Client: The target is a DUF3806 domain-containing protein from Actinokineospora, possibly a single domain of it: MSEGEWEWVLGNLGVLGDLGVDVGDGGWLGEFYDAQLDEWGVGGENVGLDPNPTINLIGLGLGEHLVRRCGLRWVVVEDGQGAEIAVYGEVGDVLIYPTNVVAKRWVVRERGFLPGFVDDVVRRVDGIRGTAK

The starting antibody Fv, with its heavy chain (HC) and light chain (LC) each numbered sequentially, is: VH: QVQLQQPGAELVKPGASVKLSCKASGYTFTIRLLNWVKQRPGQGLEWIGNIAAQFYVRNYNEKFKRKATLTVDTSSSTAYMQLSSLTSDDSAVYYCVRLSNSPDIFDYWGQGTLVTVSA VL: DIVMTQAAPSVSVTPGESVSISCRSSKSLLDSNGDNNLYWFLQRPGQSPQLLIYRASNRYSGVPDRFSGSGSGTAFTLRISRVEAEDVGVYYCLQARVFPMTFGAGTKLELK

Predicted structure:
């Protein structure tokens, strides 16, 4: 990853920490996501504002959680449309674009997805036969 | 490097509102949070809340949720706190504070604004 | 809310001697990184607070090495060796583990 890409990731993670979100605990990140989703919903303070900075903030938090919990690593993946930040693990050949994960759920207003998503990634990386969440 | 500039004093009447300013320089203001802290004369420190304007995130101490409103004007690198329905209990020094848990730990306090609520 | 308790509202010390100031939290301040989100500030008369110790035990840049912090979880101590006249002021602990961030009530250091 380039210096600018690292600065963007580290800067957003610093903001999350300063906002009281401990990314080492997926429950806290999940609660933060749900709270921010509500701010763009009916009666929220942020209706009509651009949610993409907040989506990326939460997505980078998710990526860092997966790095720590599952032993994944930050990578840049290049395709025909350009470069995109992801987390990758050789165990299970896991490739996740965490900002896209959050964006997809945000658009359909899926509350509460984050803990279950993390559990699914953990199971995939561990390769545990059908007995884990 | 980083400086947080606040006016020294504000004299206001009960029932009015006041908008306190905090002008930042020497860092990327829009990426970092700004905290506000109250100190009544001869008393301790109370955290009011913080704002990360780039992300539209505001956190308030419940005690101040109906008293304080936090905003930022990114074009002027100036944060604001509006205090409403002023009473004598609001007479205090108000600090803007950048305190970060990121790898490059910062502690920058403004000099504080003394708000005096007097009839 | 996490309650921060500084049991001594003041301490008196003879110049050149050492003093310890304690701070207790109602819940653990330890985060998932293994860091204690506990900070020590000094407020000298007529000044803004200034950071002395971050994450319980780390001296902030420019702080003399006669200041040291220790403790973990719920019990923390600031130690000041060879106290000088410039150390007079009020010492506050702050927790930043959860919102609202909360300060201790402060401990005033006075010279005998």
């Amino acid at each position: 990853m380039s210096e600018g890409e690292w600065e963007w990731v580290l800067g957003n993670l610093g903001v999350l920490g300063d906002l009281g979100v401990d990314v080492g605990d997926g429950g806290w990140l999940g609660e933060f996501y749900d709270a921010q989703l509500d701010e763009w919903g009916v009666g929220g303070e942020n209706v009509g504002l651009d949610p993409n900075p907040t989506i990326n903030l939460i997505g980078l938090g998710l990526g860092e959680h997966l790095v720590r919990r599952c032993g994944l690593r930050w990578v840049v993946v290049e395709d025909g449309q350009g470069a995109e930040i992801a987390v990758y693990g050789e165990v299970g050949d896991v490739l996740i674009y965490p900002t896209n994960v959050v964006a997809k759920r945000w658009v359909v207003r899926e509350r509460g997805f984050l803990p279950g998503f993390v559990d699914d990634v953990v199971r995939r990386v561990d390769g545990i036969r059908g007995t884990a969440k | 490097q980083v400086q947080l500039q606040q006016p020294g004093a504000e004299l206001v009447k009960p029932g009015a509102s006041v908008k306190l300013s905090c002008k930042a320089s020497g860092y990327t203001f829009t990426i970092r949070l700004l905290n506000w802290v109250k100190q009544r004369p001869g008393q301790g420190l109370e955290w009011i809340g913080n704002i990360a304007a780039q992300f539209y995130v505001r956190n308030y101490n419940e005690k101040f949720k109906r008293k304080a409103t936090l905003t930022v004007d990114t074009s002027s690198s100036t944060a604001y706190m509006q205090l409403s329905s002023l009473t004598s209990d609001d007479s205090a020094v108000y600090y803007c504070v950048r305190l970060s848990n990121s790898p490059d730990i910062f502690d920058y306090w403004g000099q504080g604004t003394l708000v005096t609520v007097s009839a | 809310d996490i309650v921060m308790t500084q049991a001594a509202p003041s301490v008196s010390v003879t110049p050149g001697e050492s003093v310890s100031i304690s701070c207790r939290s109602s819940k653990s301040l330890l985060d998932s990184n293994g860091d204690n989100n506990l900070y020590w500030f000094l407020q000298r008369p007529g000044q803004s607070p200034q950071l002395l110790i971050y994450r319980a035990s780390n001296r902030y840049s420019g702080v003399p090495d006669r200041f040291s912090g220790s403790g973990s979880g719920t019990a923390f101590t600031l130690r000041i060796s060879r106290v000088e006249a410039e150390d007079v002021g009020v010492y506050y602990c702050l927790q930043a583990r959860v919102f609202p961030m909360t300060f201790g009530a402060g401990t005033k250091l006075e010279l005998k």

Consultant: All structures and binding outcomes here are computer predictions, not measurements.

Client: What happens with methionine in place of HC Phe55, tyrosine in place of HC Ser100 and serine in place of LC Asn33?

Consultant: This mutant is predicted to bind worse than the parent, our best design so far. Methionine keeps the ring's contacts with target Pro53, Thr54 and Leu57 but misses Val15. Tyrosine loses serine's hydrogen bond to target Asp18, while LC Ser33 still bonds to target Arg68. Either loss could matter.

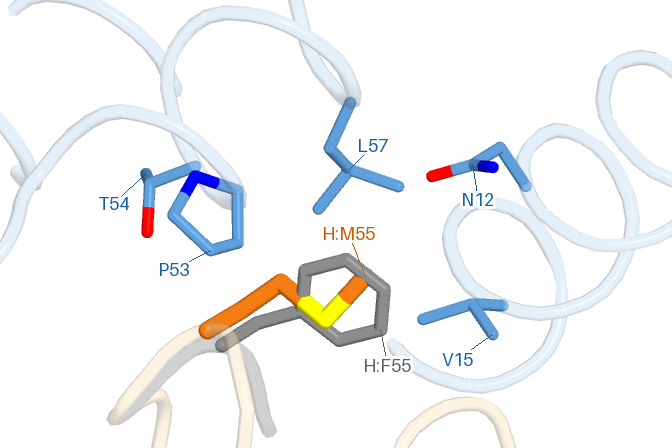
Methionine in place of HC Phe55 near target Val15, Pro53 and Leu57, with the old side chain gray, the new one orange and target residues blue. These views use one predicted model apiece and draw its polar contacts as dashes; the text counts only contacts that most of the models share.

Client: What about phenylalanine in place of LC Ser32 and proline in place of LC Arg97?

Consultant: Predicted affinity decreases sharply. In the parent, both residues hold target Asp22, serine by hydrogen bonds and arginine by a salt bridge. Neither new side chain can do that, though the mutant's placement is too uncertain to read its contacts.

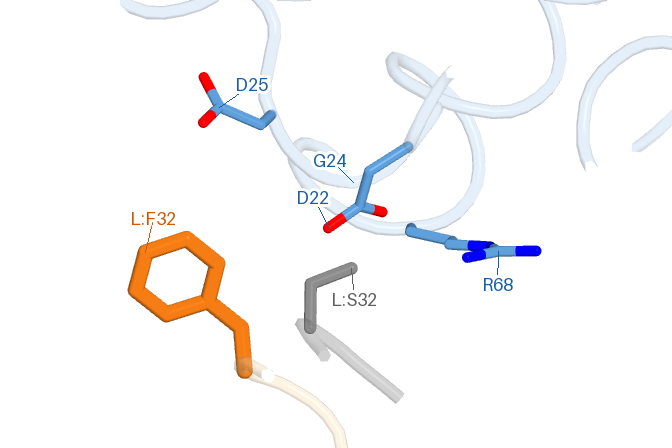
Phenylalanine in place of LC Ser32, with target Asp22 and Gly24.

Client: And threonine in place of HC Arg32, valine in place of HC Phe55 and phenylalanine in place of HC Asn59?

Consultant: That is expected to be a much weaker binder. Threonine gives up a faint contact with target Gly14, and valine, like methionine, misses target Val15. HC Phe59 gains contacts with target Leu19 and Phe32, without rescuing the combination. The patch around Val15 may need the ring's reach.

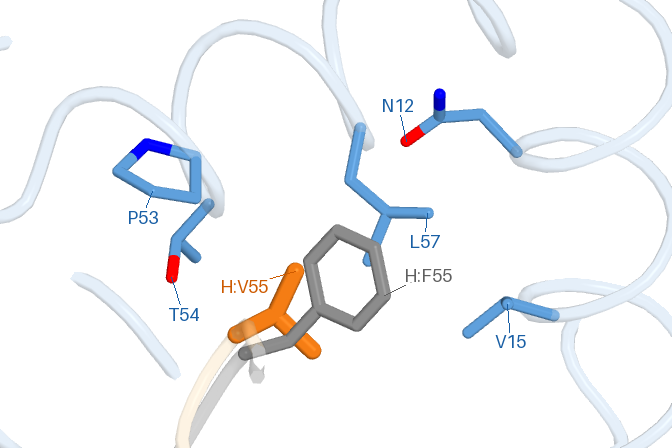
Valine in place of HC Phe55, with target Val15, Pro53 and Leu57.

Client: Suppose we put methionine in place of HC Ala52, tryptophan in place of HC Gln54 and arginine in place of LC Ser32?

Consultant: The set is computed to be highly unfavorable, and no reliable binding arrangement emerges. The parent's alanine sits against target Leu19, its glutamine grazes target Pro53 and its serine bonds to target Asp22. All three replacements are larger, so crowding is plausible.

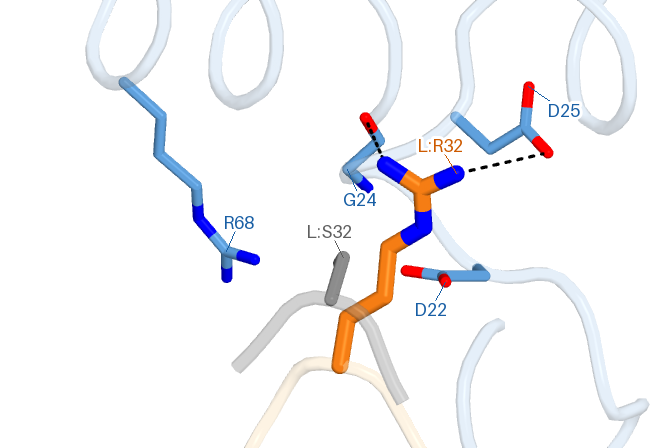
Arginine in place of LC Ser32, with target Asp22 and Arg68.

Client: How does alanine in place of HC Leu33 fare with leucine in place of HC Ala52?

Consultant: The mutant is predicted to bind far worse. Alanine only brushes target Asp18 and Leu19, which the old leucine rested against. HC Leu52 meets Leu19 just as alanine did, so its bulk adds no new partner.

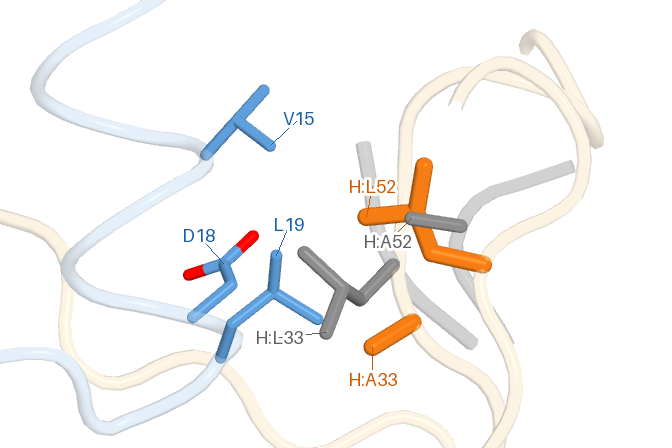
Alanine in place of HC Leu33 and leucine in place of HC Ala52, with target Asp18 and Leu19.

Client: And alanine in place of HC Leu33 with isoleucine in place of HC Leu99?

Consultant: Predicted affinity increases greatly, and this becomes the parent. HC Ala33 gives up target Leu19 but lies against Asp18 and forms a backbone hydrogen bond with it. HC Asn50 gains a bond to Asp18's backbone and HC Arg32 settles against target Gly14, though HC Asn101 loses its Asp18 bond. Isoleucine, like leucine, hardly reaches Asp18.

The smaller residue at 33 may let the loops seat differently. Since it also appears in the previous mutant, its effect seems to depend on its companions, and neither swap gets sole credit.

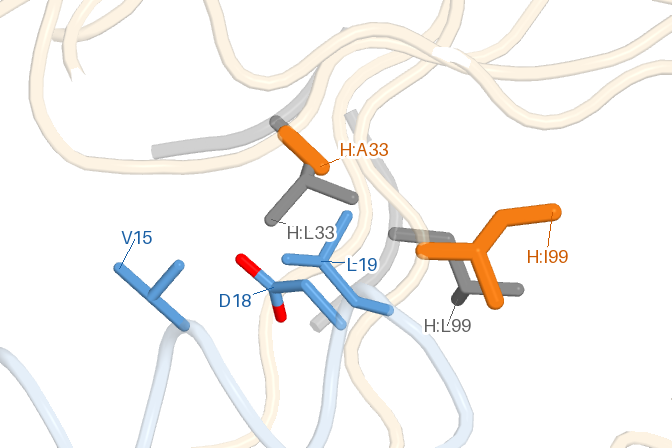
Alanine in place of HC Leu33 and isoleucine in place of HC Leu99, with target Asp18 and Leu19.

Client: What comes of valine in place of HC Ala52 and arginine in place of HC Tyr56?

Consultant: This is expected to be a far weaker binder. Valine adds target Val15 to the Leu19 contact. Arginine keeps tyrosine's backbone bond to target Asn46 and its contact with Leu49, but loses Trp40, and HC Arg32 leaves target Gly14. A flexible, charged side chain may suit that hydrophobic patch poorly.

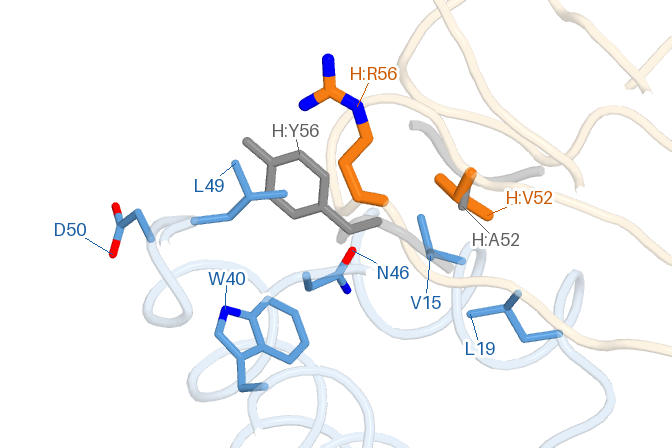
Arginine in place of HC Tyr56 and valine in place of HC Ala52, with target Val15, Leu19, Trp40 and Leu49.

Client: How about isoleucine in place of LC Arg97 and tyrosine in place of LC Phe99?

Consultant: Predicted affinity decreases steeply. Isoleucine cannot keep the salt bridge to target Asp22. Tyrosine stays against target Leu19 and bonds to its backbone, but loses Gly20, while HC Asn50 loses its bond to target Asp18. The missing charge pair is a likely contributor.

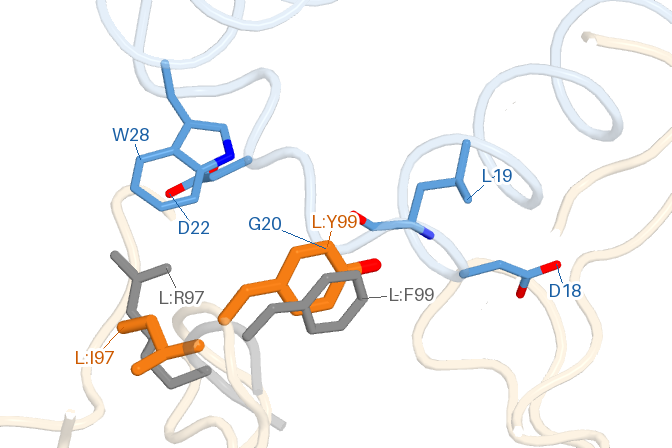
Tyrosine in place of LC Phe99 and isoleucine in place of LC Arg97, with target Leu19, Gly20 and Asp22.

Client: What if we use serine in place of HC Arg32, threonine in place of HC Val57 and glutamine in place of HC Ser102?

Consultant: That is computed to be unfavorable. Serine loses arginine's contact with target Gly14 and its salt bridge to Asp18, and HC Ala33 also lets go of Asp18. Threonine preserves valine's contacts with target Leu19 and Phe32. Glutamine adds a hydrogen bond to Asp18, apparently too little compensation.

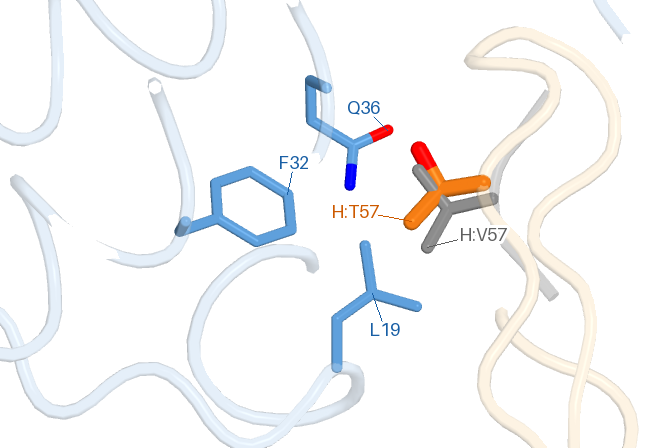
Threonine in place of HC Val57, with target Leu19, Phe32 and Gln36.

Client: And valine in place of HC Tyr56, asparagine in place of LC Asp31 and glycine in place of LC Ser32?

Consultant: The mutant is predicted to bind much worse. Valine still meets target Trp40 and Leu49, but the backbone bond to Asn46 disappears. Asparagine gains a hydrogen bond to target Asp22, while glycine loses serine's bonds to it. HC contacts with target Gly14, Asp18 and Pro53 also slip, suggesting a wider shift.

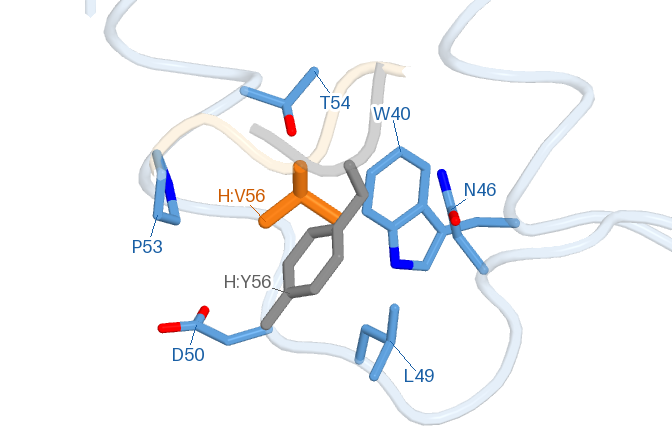
Valine in place of HC Tyr56, with target Trp40, Asn46 and Leu49.

Client: What about isoleucine in place of HC Tyr56, arginine in place of HC Ser100 and glutamine in place of LC Val98?

Consultant: It is expected to be a weaker binder. Isoleucine covers tyrosine's patch, but its backbone bond moves from target Asn46 to Thr54. Arginine, like serine, only skims target Asp18, and glutamine loosens the contact with target Trp28. HC Ala33 and Asn50 lose their Asp18 bonds, which may outweigh new contacts with target Leu19 and Gln36.

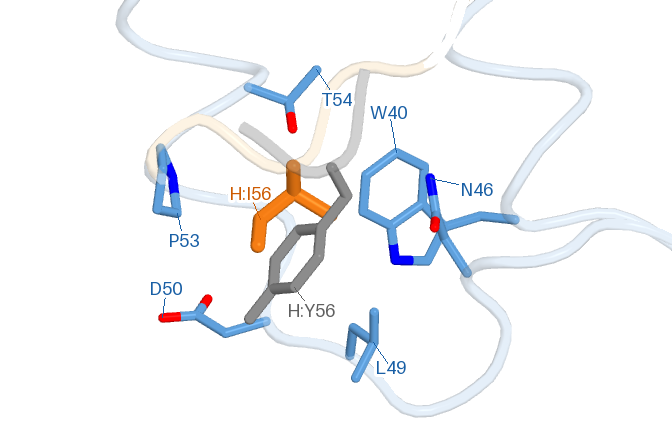
Isoleucine in place of HC Tyr56, with target Trp40, Asn46, Leu49 and Thr54.

Client: How do tyrosine in place of HC Phe106, threonine in place of LC Ser32 and methionine in place of LC Asn37 fare?

Consultant: The mutant is predicted to bind better and becomes the parent. Threonine retains serine's bonds to target Asp22 and its contact with Gly24, and now also nestles against Asp22, plausibly through its extra methyl group. HC Arg32 gains a bond to target Gly14's backbone, although LC Asp31 comes close to the similarly charged Asp22. The other two positions have no lasting target contact before or after, but indirect effects remain possible.

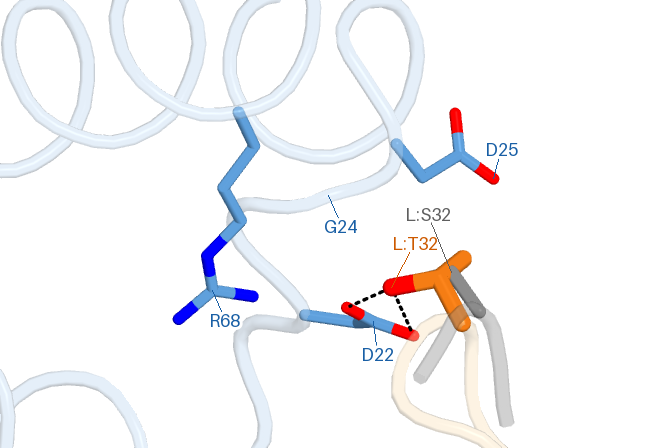
Threonine in place of LC Ser32, with target Asp22 and Gly24.

Client: And lysine in place of HC Ser100 with threonine in place of LC Val98?

Consultant: Predicted affinity decreases. Serine has no stable contact here, and lysine only grazes target Asp18, forming no salt bridge. Threonine, like valine, just brushes target Trp28, while LC Arg97 loses its contact with that ring. These small differences explain little.

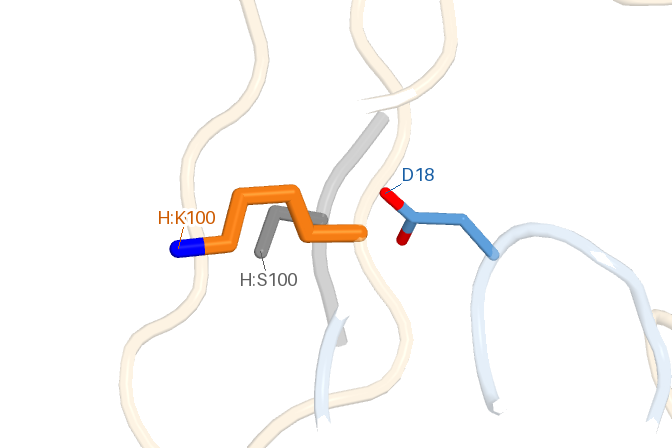
Lysine in place of HC Ser100, with target Asp18.

Client: What happens with serine in place of HC Arg32 and aspartate in place of LC Asn33?

Consultant: The pair is computed to be unfavorable. Aspartate turns a hydrogen bond with target Arg68 into a salt bridge, but neighboring LC Thr32 loses its bonds to target Asp22. Serine gives up arginine's hold on target Gly14 and Asp18. Those losses seem to outweigh the new charge pair and added HC contacts nearby.

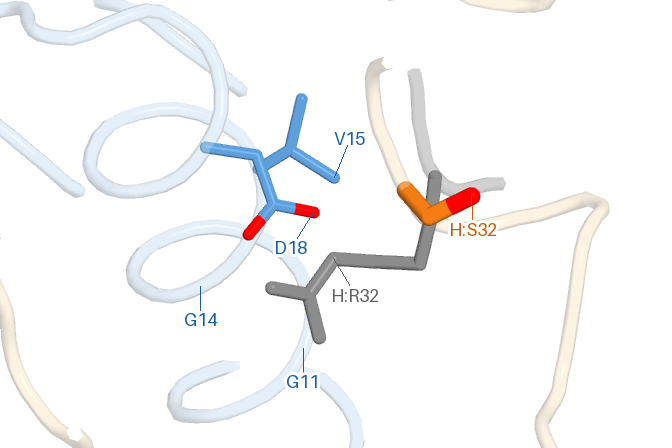
Serine in place of HC Arg32, with target Gly14, Val15 and Asp18.

Client: And histidine in place of HC Arg32, tyrosine in place of HC Ala52 and asparagine in place of HC Arg58?

Consultant: This is expected to be a much weaker binder. Histidine loses target Gly14 and Asp18, and asparagine loses the salt bridge to target Glu45 and the bond to Asn46. Tyrosine adds target Val15 to the Leu19 contact, but HC Ala33 leaves Asp18 and HC Phe55 loses its bond to target Thr54, perhaps through crowding.

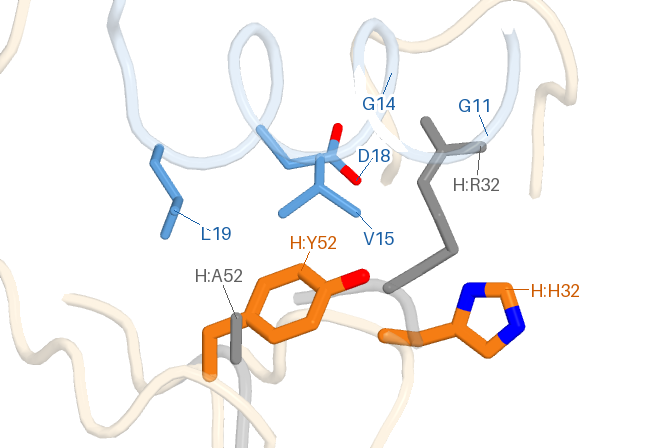
Tyrosine in place of HC Ala52 and histidine in place of HC Arg32, with target Gly14, Val15, Asp18 and Leu19.

Client: Which design is best overall?

Consultant: The current parent, with HC Ala33, Ile99 and Tyr106 and LC Thr32 and Met37. It is predicted to bind far better than the start, with a confidently modelled interface. Its sequence is: VH: QVQLQQPGAELVKPGASVKLSCKASGYTFTIRALNWVKQRPGQGLEWIGNIAAQFYVRNYNEKFKRKATLTVDTSSSTAYMQLSSLTSDDSAVYYCVRISNSPDIYDYWGQGTLVTVSA VL: DIVMTQAAPSVSVTPGESVSISCRSSKSLLDTNGDNMLYWFLQRPGQSPQLLIYRASNRYSGVPDRFSGSGSGTAFTLRISRVEAEDVGVYYCLQARVFPMTFGAGTKLELK

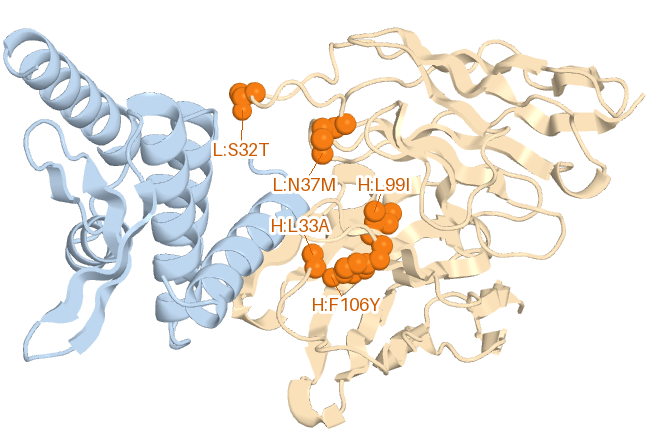
The whole final complex, with the target pale blue, the binder pale orange and side chains that differ from the start as orange spheres.

Client: So what does this target want from a binder?

Consultant: The predictions favor arginines facing its acids: HC Arg32 at Asp18, HC Arg58 at Glu45 and LC Arg97 at Asp22. Target Asp18 also takes hydrogen bonds from HC Asn50 and the backbone of a small HC Ala33, paired here with Ile99. Target Asp22 suits a small hydroxyl side chain at LC 32, and Arg68 a polar partner such as LC Asn33.

They also favor aromatic rings on the hydrophobic patches: HC Phe55 against target Val15, Pro53 and Leu57, and HC Tyr56 against target Trp40 and Leu49. HC Ala52, HC Val57 and LC Phe99 surround target Leu19.

They disfavor removing those arginines or rings, enlarging HC Ala52, and putting long or bulky side chains at HC 100 or LC 32. Every mutant combines swaps, so these preferences are inferred from patterns rather than isolated effects.